User: My target is arsenate reductase (glutaredoxin) from Companilactobacillus, possibly just one domain of it. My binder is a 64-residue minibinder.

Target: MNKKLYFLCSGNSCRSQMAEGYAKKYLPTWDVRSAGIRIGGLNPLAVKVMAEDGVDISQQTSKLIDNDFMNQADLVITLCGEARDKCIIPQSTRWLHWPINDPAESTGDEAEIMEDFRDARDDIKSRIIKLAKNIQKYSE

Starting binder: HNEEEEEEEKKKKEIKKLEKLDKKIVKILEKLDKSGDDSEKTKKMIKMLRDMTQRVDNRIFDLQ

Here is the predicted structure of the unmutated complex.
């Protein structure tokens, strides 16, 4: 594991877990982890929509921020406003903010909730594929 | 000449400008950190510069 990529959100339940899953697939030489400000638990709907796209995140866990990993990270990506505002990211660390809608706040029937999870999943996937295409800029 | 090629060239030029700006801001941040100045004025400047580097990094990502 050479370069380190850290995805952060509030509870490490949905968005950062899905991002970790895709980044492990598309950036297999990176040490990819995710964390939250609090432990919200891996959301089973995130597991379900990722499985629909052939990515198994069922063994991933919700974790608090590890400051040692944060201090070694080559790239940090925040996925919610709370993480962007509250997380202390080292001053020289490259830092992206991806404003992804929180699918866990979805209301409506089951189909509407699942579609919001798929929309968040697809947005995250698209950004990670683009990141992987341009990964050299983040390996410096 | 097509519009896609001209647009890609403009993006490459903007990315290069932003990378140069990012390097300058990071150097300033490193100097402020090494100075040990923890005044409220310096803390506010650090936060502003850190926010700026995040926005620059996002813009570079969006252009790619």

Where does it sit?

Expert: It lies against the target's strand from R94 to W98, the loop from C87 to T93, and helical residues including R84, D85 and several between R127 and Y138. Residues numbered 64 or below here are the binder's, and higher numbers are the target's. All the structures and outcomes are computed, and none is an experimental measurement. Each candidate is compared with the baseline, the best design so far.

User: Is R50S+N58Y predicted to improve on the start?

Expert: No, it is a large step backward, with no reliable pose. In the binder's second helix, R50 hydrogen-bonds to the target backbone at P90, Q91 and T93, and N58 does so at H97. Serine probably lacks the reach, and tyrosine may be too bulky.

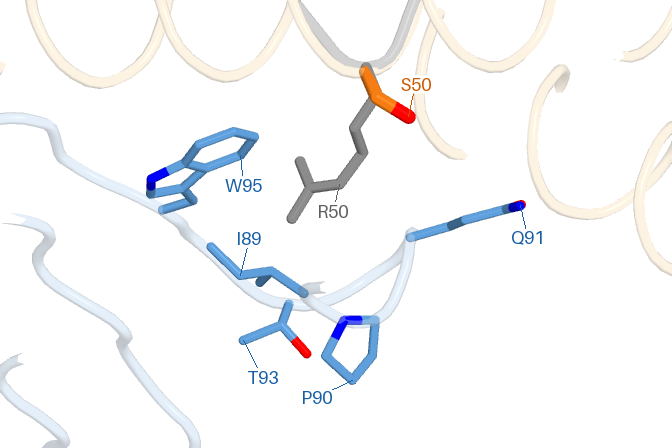
R50S near target P90, Q91, T93 and W95, overlaid on the earlier pose, with the old side chain gray, the new orange and target residues blue. Dashes in these pictures mark polar contacts in a single prediction; the text goes by what most predictions agree on, which may be fewer bonds.

User: Would I46Y+R50Y+F61Y hurt the binder's grip?

Expert: Yes, predicted binding is far weaker, and the model cannot place the binder confidently. I46 only grazes target Q91, but R50 is a backbone anchor, and F61 nestles among L96, W98, R127, K130 and L131. A hydroxyl may be unwelcome in that largely greasy pocket.

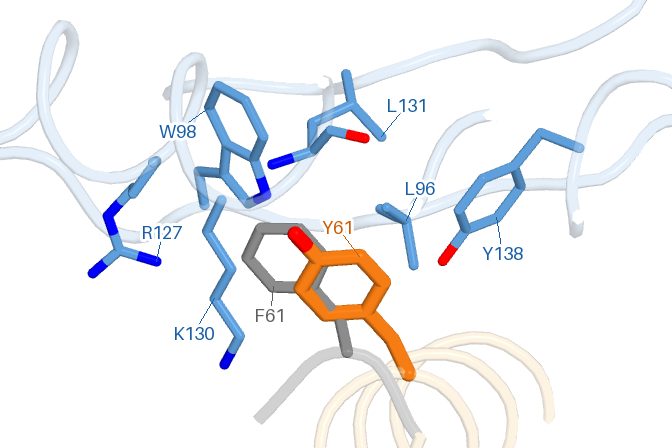
F61Y with target L96, W98, K130 and L131.

User: Does N58Q+Q64A weaken binding?

Expert: Yes, in the prediction it does. Q58 keeps the hydrogen bond to H97. At the binder's tail, alanine gives up glutamine's bond to Y138 and its packing on N134 and K137, touching K130 instead. Salt bridges to R94 appear, but backbone bonds to T93 and W95 vanish, perhaps the greater loss.

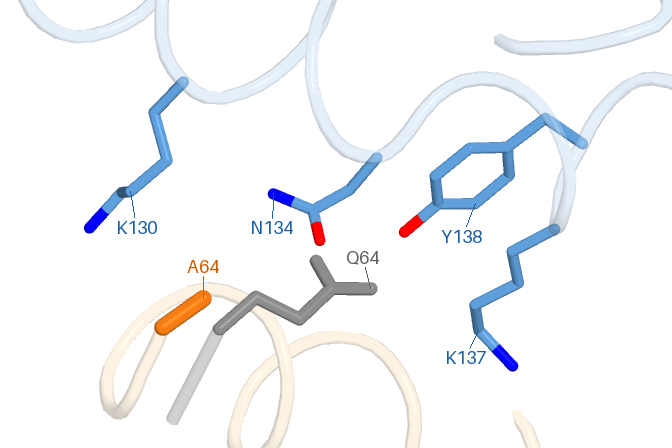
Q64A with target K130, N134, K137 and Y138.

User: Does I15L+Q54R+Q64V hold on as well as the baseline?

Expert: No, it is predicted to hold far less well, with no trustworthy pose. I15, in the first helix, is peripheral. Q54 rests on target W95 and H97, where a positive charge near R84 may fit poorly, and valine cannot reproduce Q64's side-chain bond to Y138.

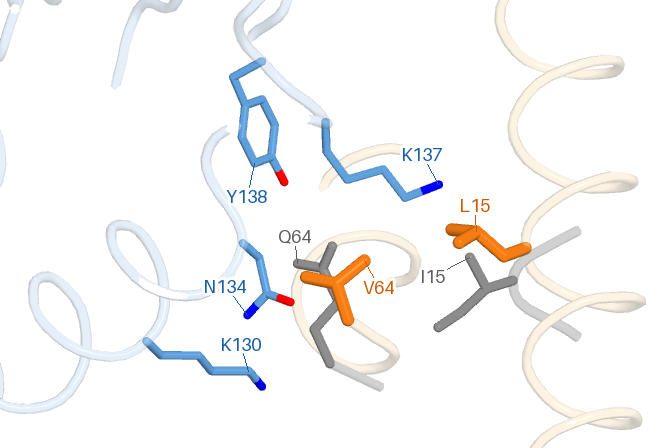
Q64V and I15L with target N134, K137 and Y138.

User: My colleague thinks I15L+D33Q binds more poorly. Is that true?

Expert: Yes, the prediction agrees. L15 only brushes K137, as isoleucine does, and Q33 gains packing on target Q91. Farther away, D57 loses its bond to the W95 backbone. The local contacts offer little explanation for the decline.

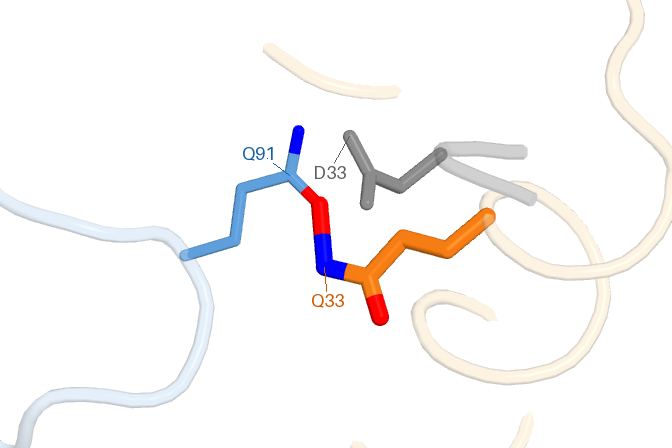
D33Q beside target Q91.

User: Would switching to L29Y+I46V+F61I improve our design?

Expert: No, it is a major predicted setback, without a dependable pose. L29 and I46 hardly reach target Q91, so suspicion falls on position 61, where branched isoleucine may not fill the space a flat ring occupies.

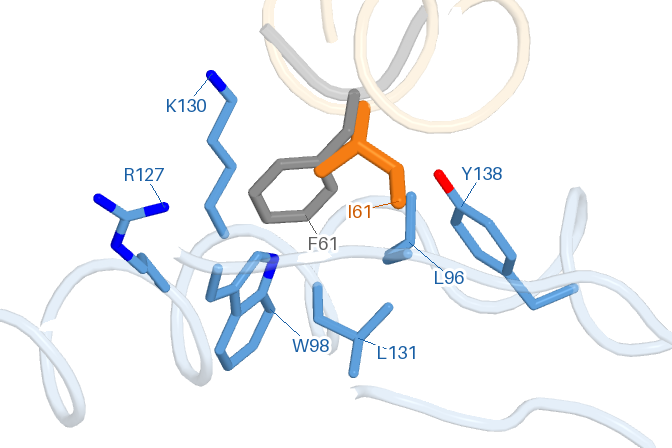
F61I overlaid on the earlier pose, with target L96, W98 and L131.

User: Is I15E+F61T predicted to be an improvement?

Expert: No, it is far worse, and its placement is uncertain. Glutamate could in principle pair with target K137, but small, polar threonine would leave much of the F61 pocket empty.

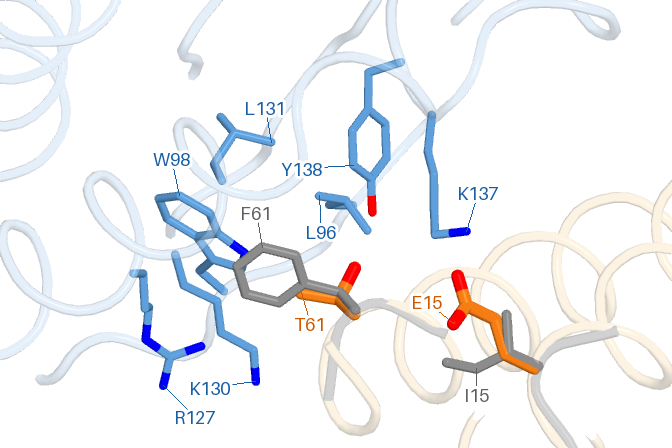
F61T and I15E overlaid on the earlier pose, with target L96, W98, L131 and K137.

User: Would E19I+D57A+F61Y hurt the grip?

Expert: Yes, severely, according to the model, which finds no convincing pose. The edits remove the acid that pairs E19 with target K137, remove the D57 group that bonds to the W95 backbone, and add a hydroxyl to F61. Their effects cannot be separated.

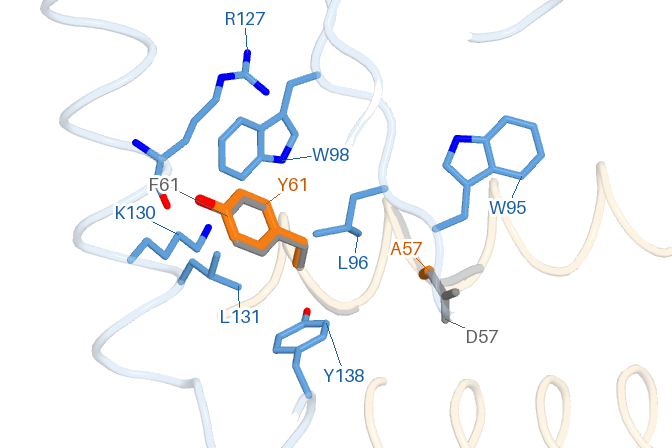
F61Y and D57A overlaid on the earlier pose, with target W95, L96 and W98.

User: Does D57E+N58A+F61L weaken binding?

Expert: Yes, predicted binding falls sharply, and no clear pose emerges. D57E keeps the charge but lengthens the side chain, alanine cannot make N58's bond to H97, and leucine is greasy but lacks the ring. Seemingly mild edits may add up along this strand.

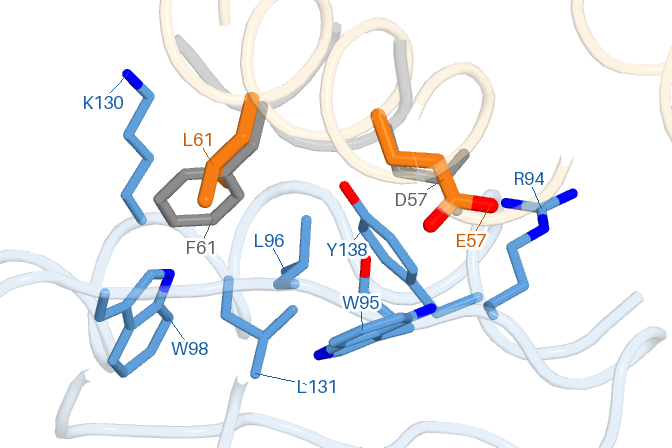
F61L and D57E overlaid on the earlier pose, with target R94, W95, L96 and W98.

User: Does D51Y+Q54M hold on as well as the baseline?

Expert: Yes, and it is predicted to hold better, so it becomes the baseline. D51 has no lasting target contact, whereas Y51 packs on W95 and hydrogen-bonds to D85. M54 keeps glutamine's contacts with W95 and H97 and adds R84, while D57 now leans on R94. Covering the tryptophan with larger nonpolar surfaces plausibly helps, though neither edit can take sole credit.

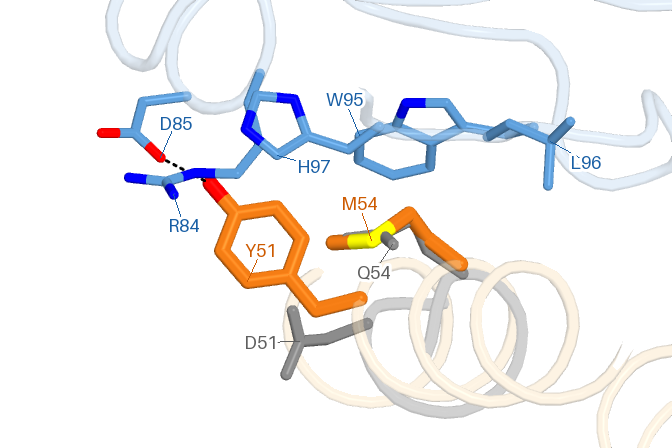
Q54M and D51Y with target R84, D85, W95 and H97.

User: My colleague expects I15Q+R50Q+D62Q to bind more poorly than this baseline. Does it?

Expert: Yes, modelled binding is weaker. Q50 keeps the bonds arginine now makes to the I89 and P90 backbone, but loses the T93 bond and Q91 packing. Positions 15 and 62 keep their contacts, and Y51 trades its bond to D85 for one to R84. No single cause stands out.

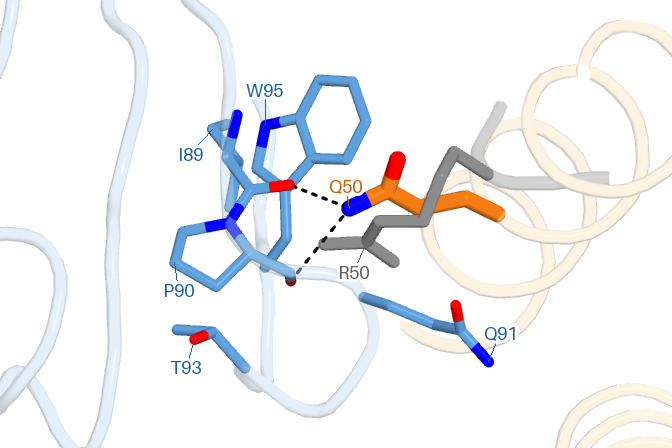
R50Q with target I89, P90, Q91, T93 and W95.

User: Would switching to L29H+D57L+N58H improve the design?

Expert: No, the model predicts a large setback and cannot settle on a pose. Histidine makes position 29, now against target Q91, more polar. Leucine drops D57's bond to W95, and a ring at 58 may disturb the bond to H97.

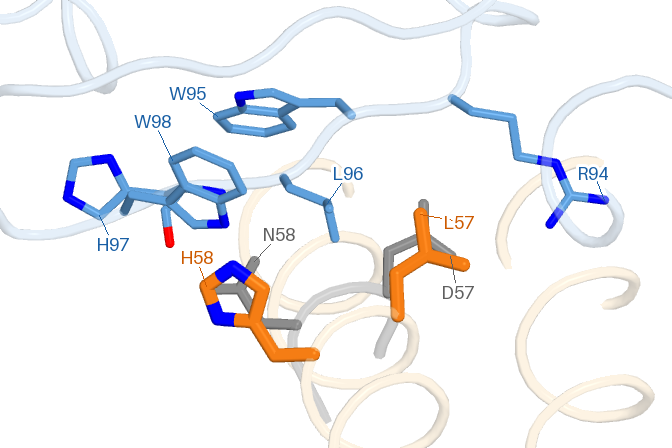
D57L and N58H with target R94, W95 and H97.

User: Is I15L+E19K+K47R predicted to beat the baseline?

Expert: No, it is a long step backward. None of the new side chains makes a stable target contact. Positions 15 and 47 contribute little to begin with, so the likeliest cause is reversing E19's charge, which removes the salt bridge to K137.

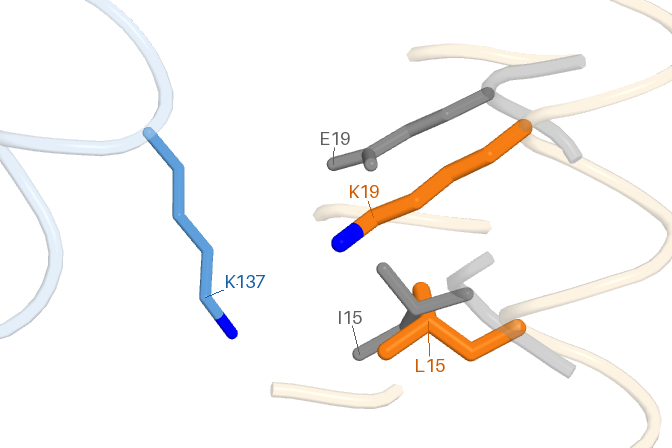
E19K and I15L with target K137.

User: Would E19R+Y51D hurt the grip?

Expert: Yes, it is predicted to weaken binding greatly. R19 puts a positive charge beside target K137, replacing attraction with likely repulsion. Returning to aspartate at 51 loses the D85 bond and most of the contact with W95. Both plausibly contribute.

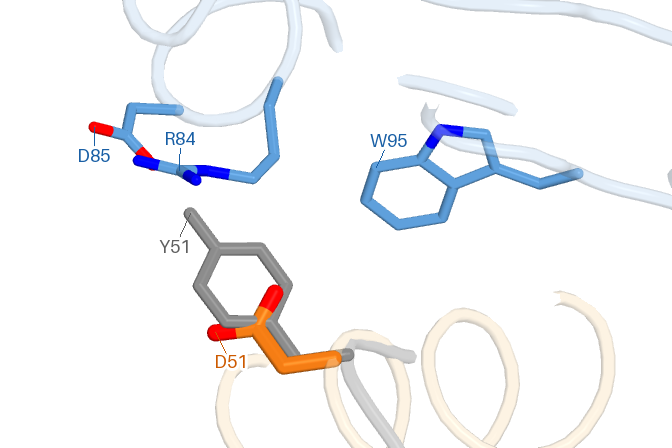
Y51D with target R84, D85 and W95.

User: Does F61M+Q64D weaken binding?

Expert: Yes, markedly in the prediction, leaving no credible pose. Flexible methionine may fill the pocket less snugly than phenylalanine, and shorter aspartate may miss Q64's contacts with target N134 and Y138.

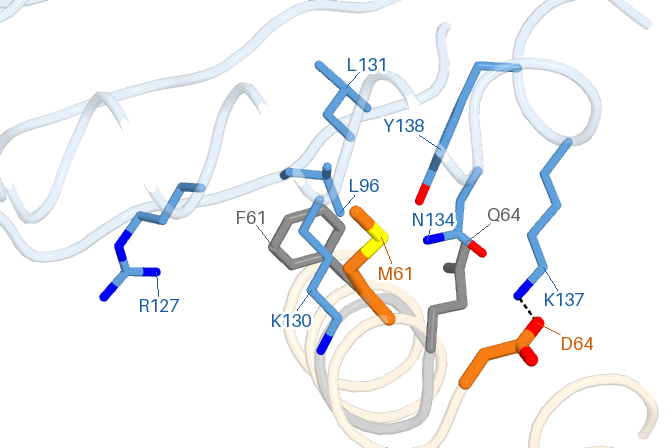
F61M and Q64D with target L96, L131, N134 and Y138.

User: Does V26F+R50Q+D57Y hold on as well as the baseline?

Expert: Yes, predicted binding is stronger still, and this becomes the baseline. V26 only skims target Q91 in the previous baseline, while F26 packs on S92 and R94. Y57 gives up the W95 backbone bond but lies against R94 and Y138. Q50 keeps the bonds to I89 and P90, and D22 gains a salt bridge to R94.

Aromatic rings pack well against arginine, which may explain the gain. Since R50Q also appears in a weaker candidate, it may simply be tolerated.

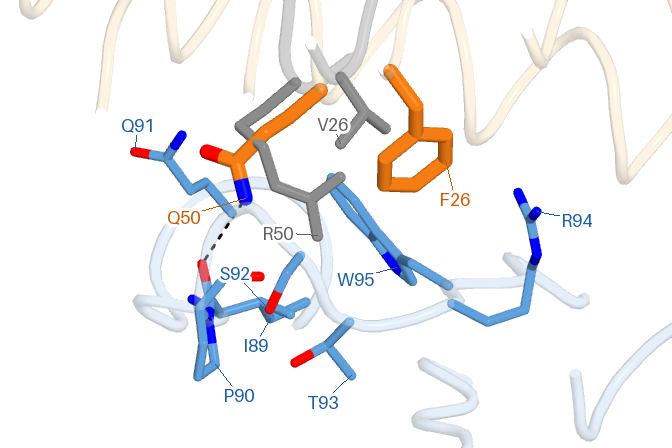
R50Q and V26F with target I89, P90, S92, R94 and W95.

User: My colleague suspects L29K+D33N binds more poorly. Is that so?

Expert: Yes, that is the prediction. K29 still hydrogen-bonds to target Q91, but N33 loses aspartate's packing there. F26 also leaves S92 and R94, and the D22 salt bridge breaks, suggesting that the first helix sits less closely.

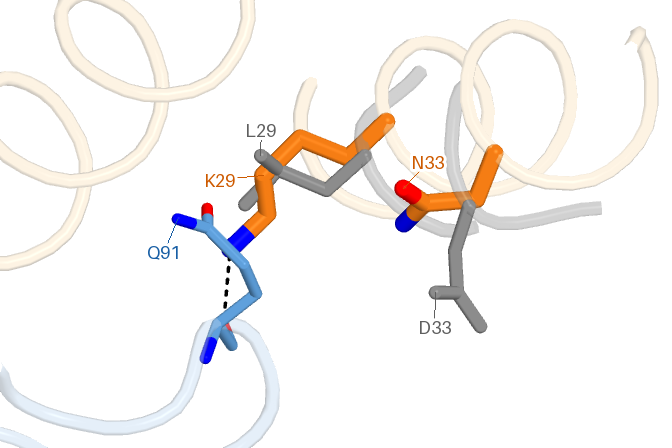
L29K and D33N beside target Q91.

User: Would switching to F26I+Q64L improve the design?

Expert: No, it is a large predicted setback. I26 scarcely reaches Q91 and S92 and loses the ring's packing on R94. L64 packs on N134, K137 and Y138, but lacks glutamine's bond to Y138. Although Y57 gains a bond to R94, both D22 and T53 lose theirs, so a looser hold on that arginine may contribute.

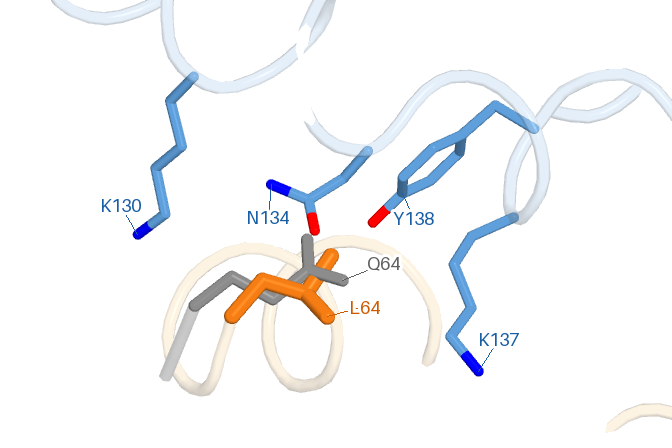
Q64L with target K130, N134, K137 and Y138.

User: Which design comes out best?

Expert: The one carrying V26F+R50Q+D51Y+Q54M+D57Y. It is predicted to bind far better than the start, with a confidently modelled interface.

Final binder: HNEEEEEEEKKKKEIKKLEKLDKKIFKILEKLDKSGDDSEKTKKMIKMLQYMTMRVYNRIFDLQ

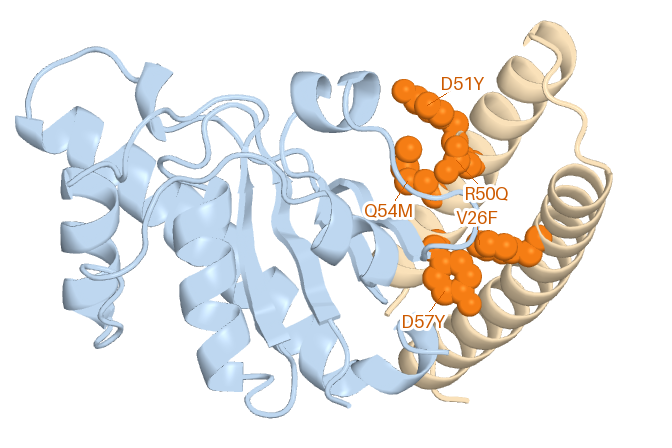
The final complex, with the target pale blue, the binder pale orange and side chains that differ from the start as orange spheres.

User: What does this target want from a binder?

Expert: The predictions favor a helix that covers the target's strand with large side chains: tyrosine at 51 and methionine at 54 around W95, tyrosine at 57 against R94 and Y138, and phenylalanine at 61 in the pocket by L96 and W98. From the other helix, phenylalanine at 26 adds cover on R94.

They also favor polar partners around that core: acids at 19 and 22 for K137 and R94, glutamine or arginine at 50 for the loop backbone, asparagine at 58 for H97, and glutamine at 64 for Y138.

They argue against a positive charge at 19, shrinking 26 or 51, and replacing N58 or Q64. Above all they favor keeping F61, since every candidate that changes it lacks a reliable pose. Edits always come in groups here, so each preference remains an inference.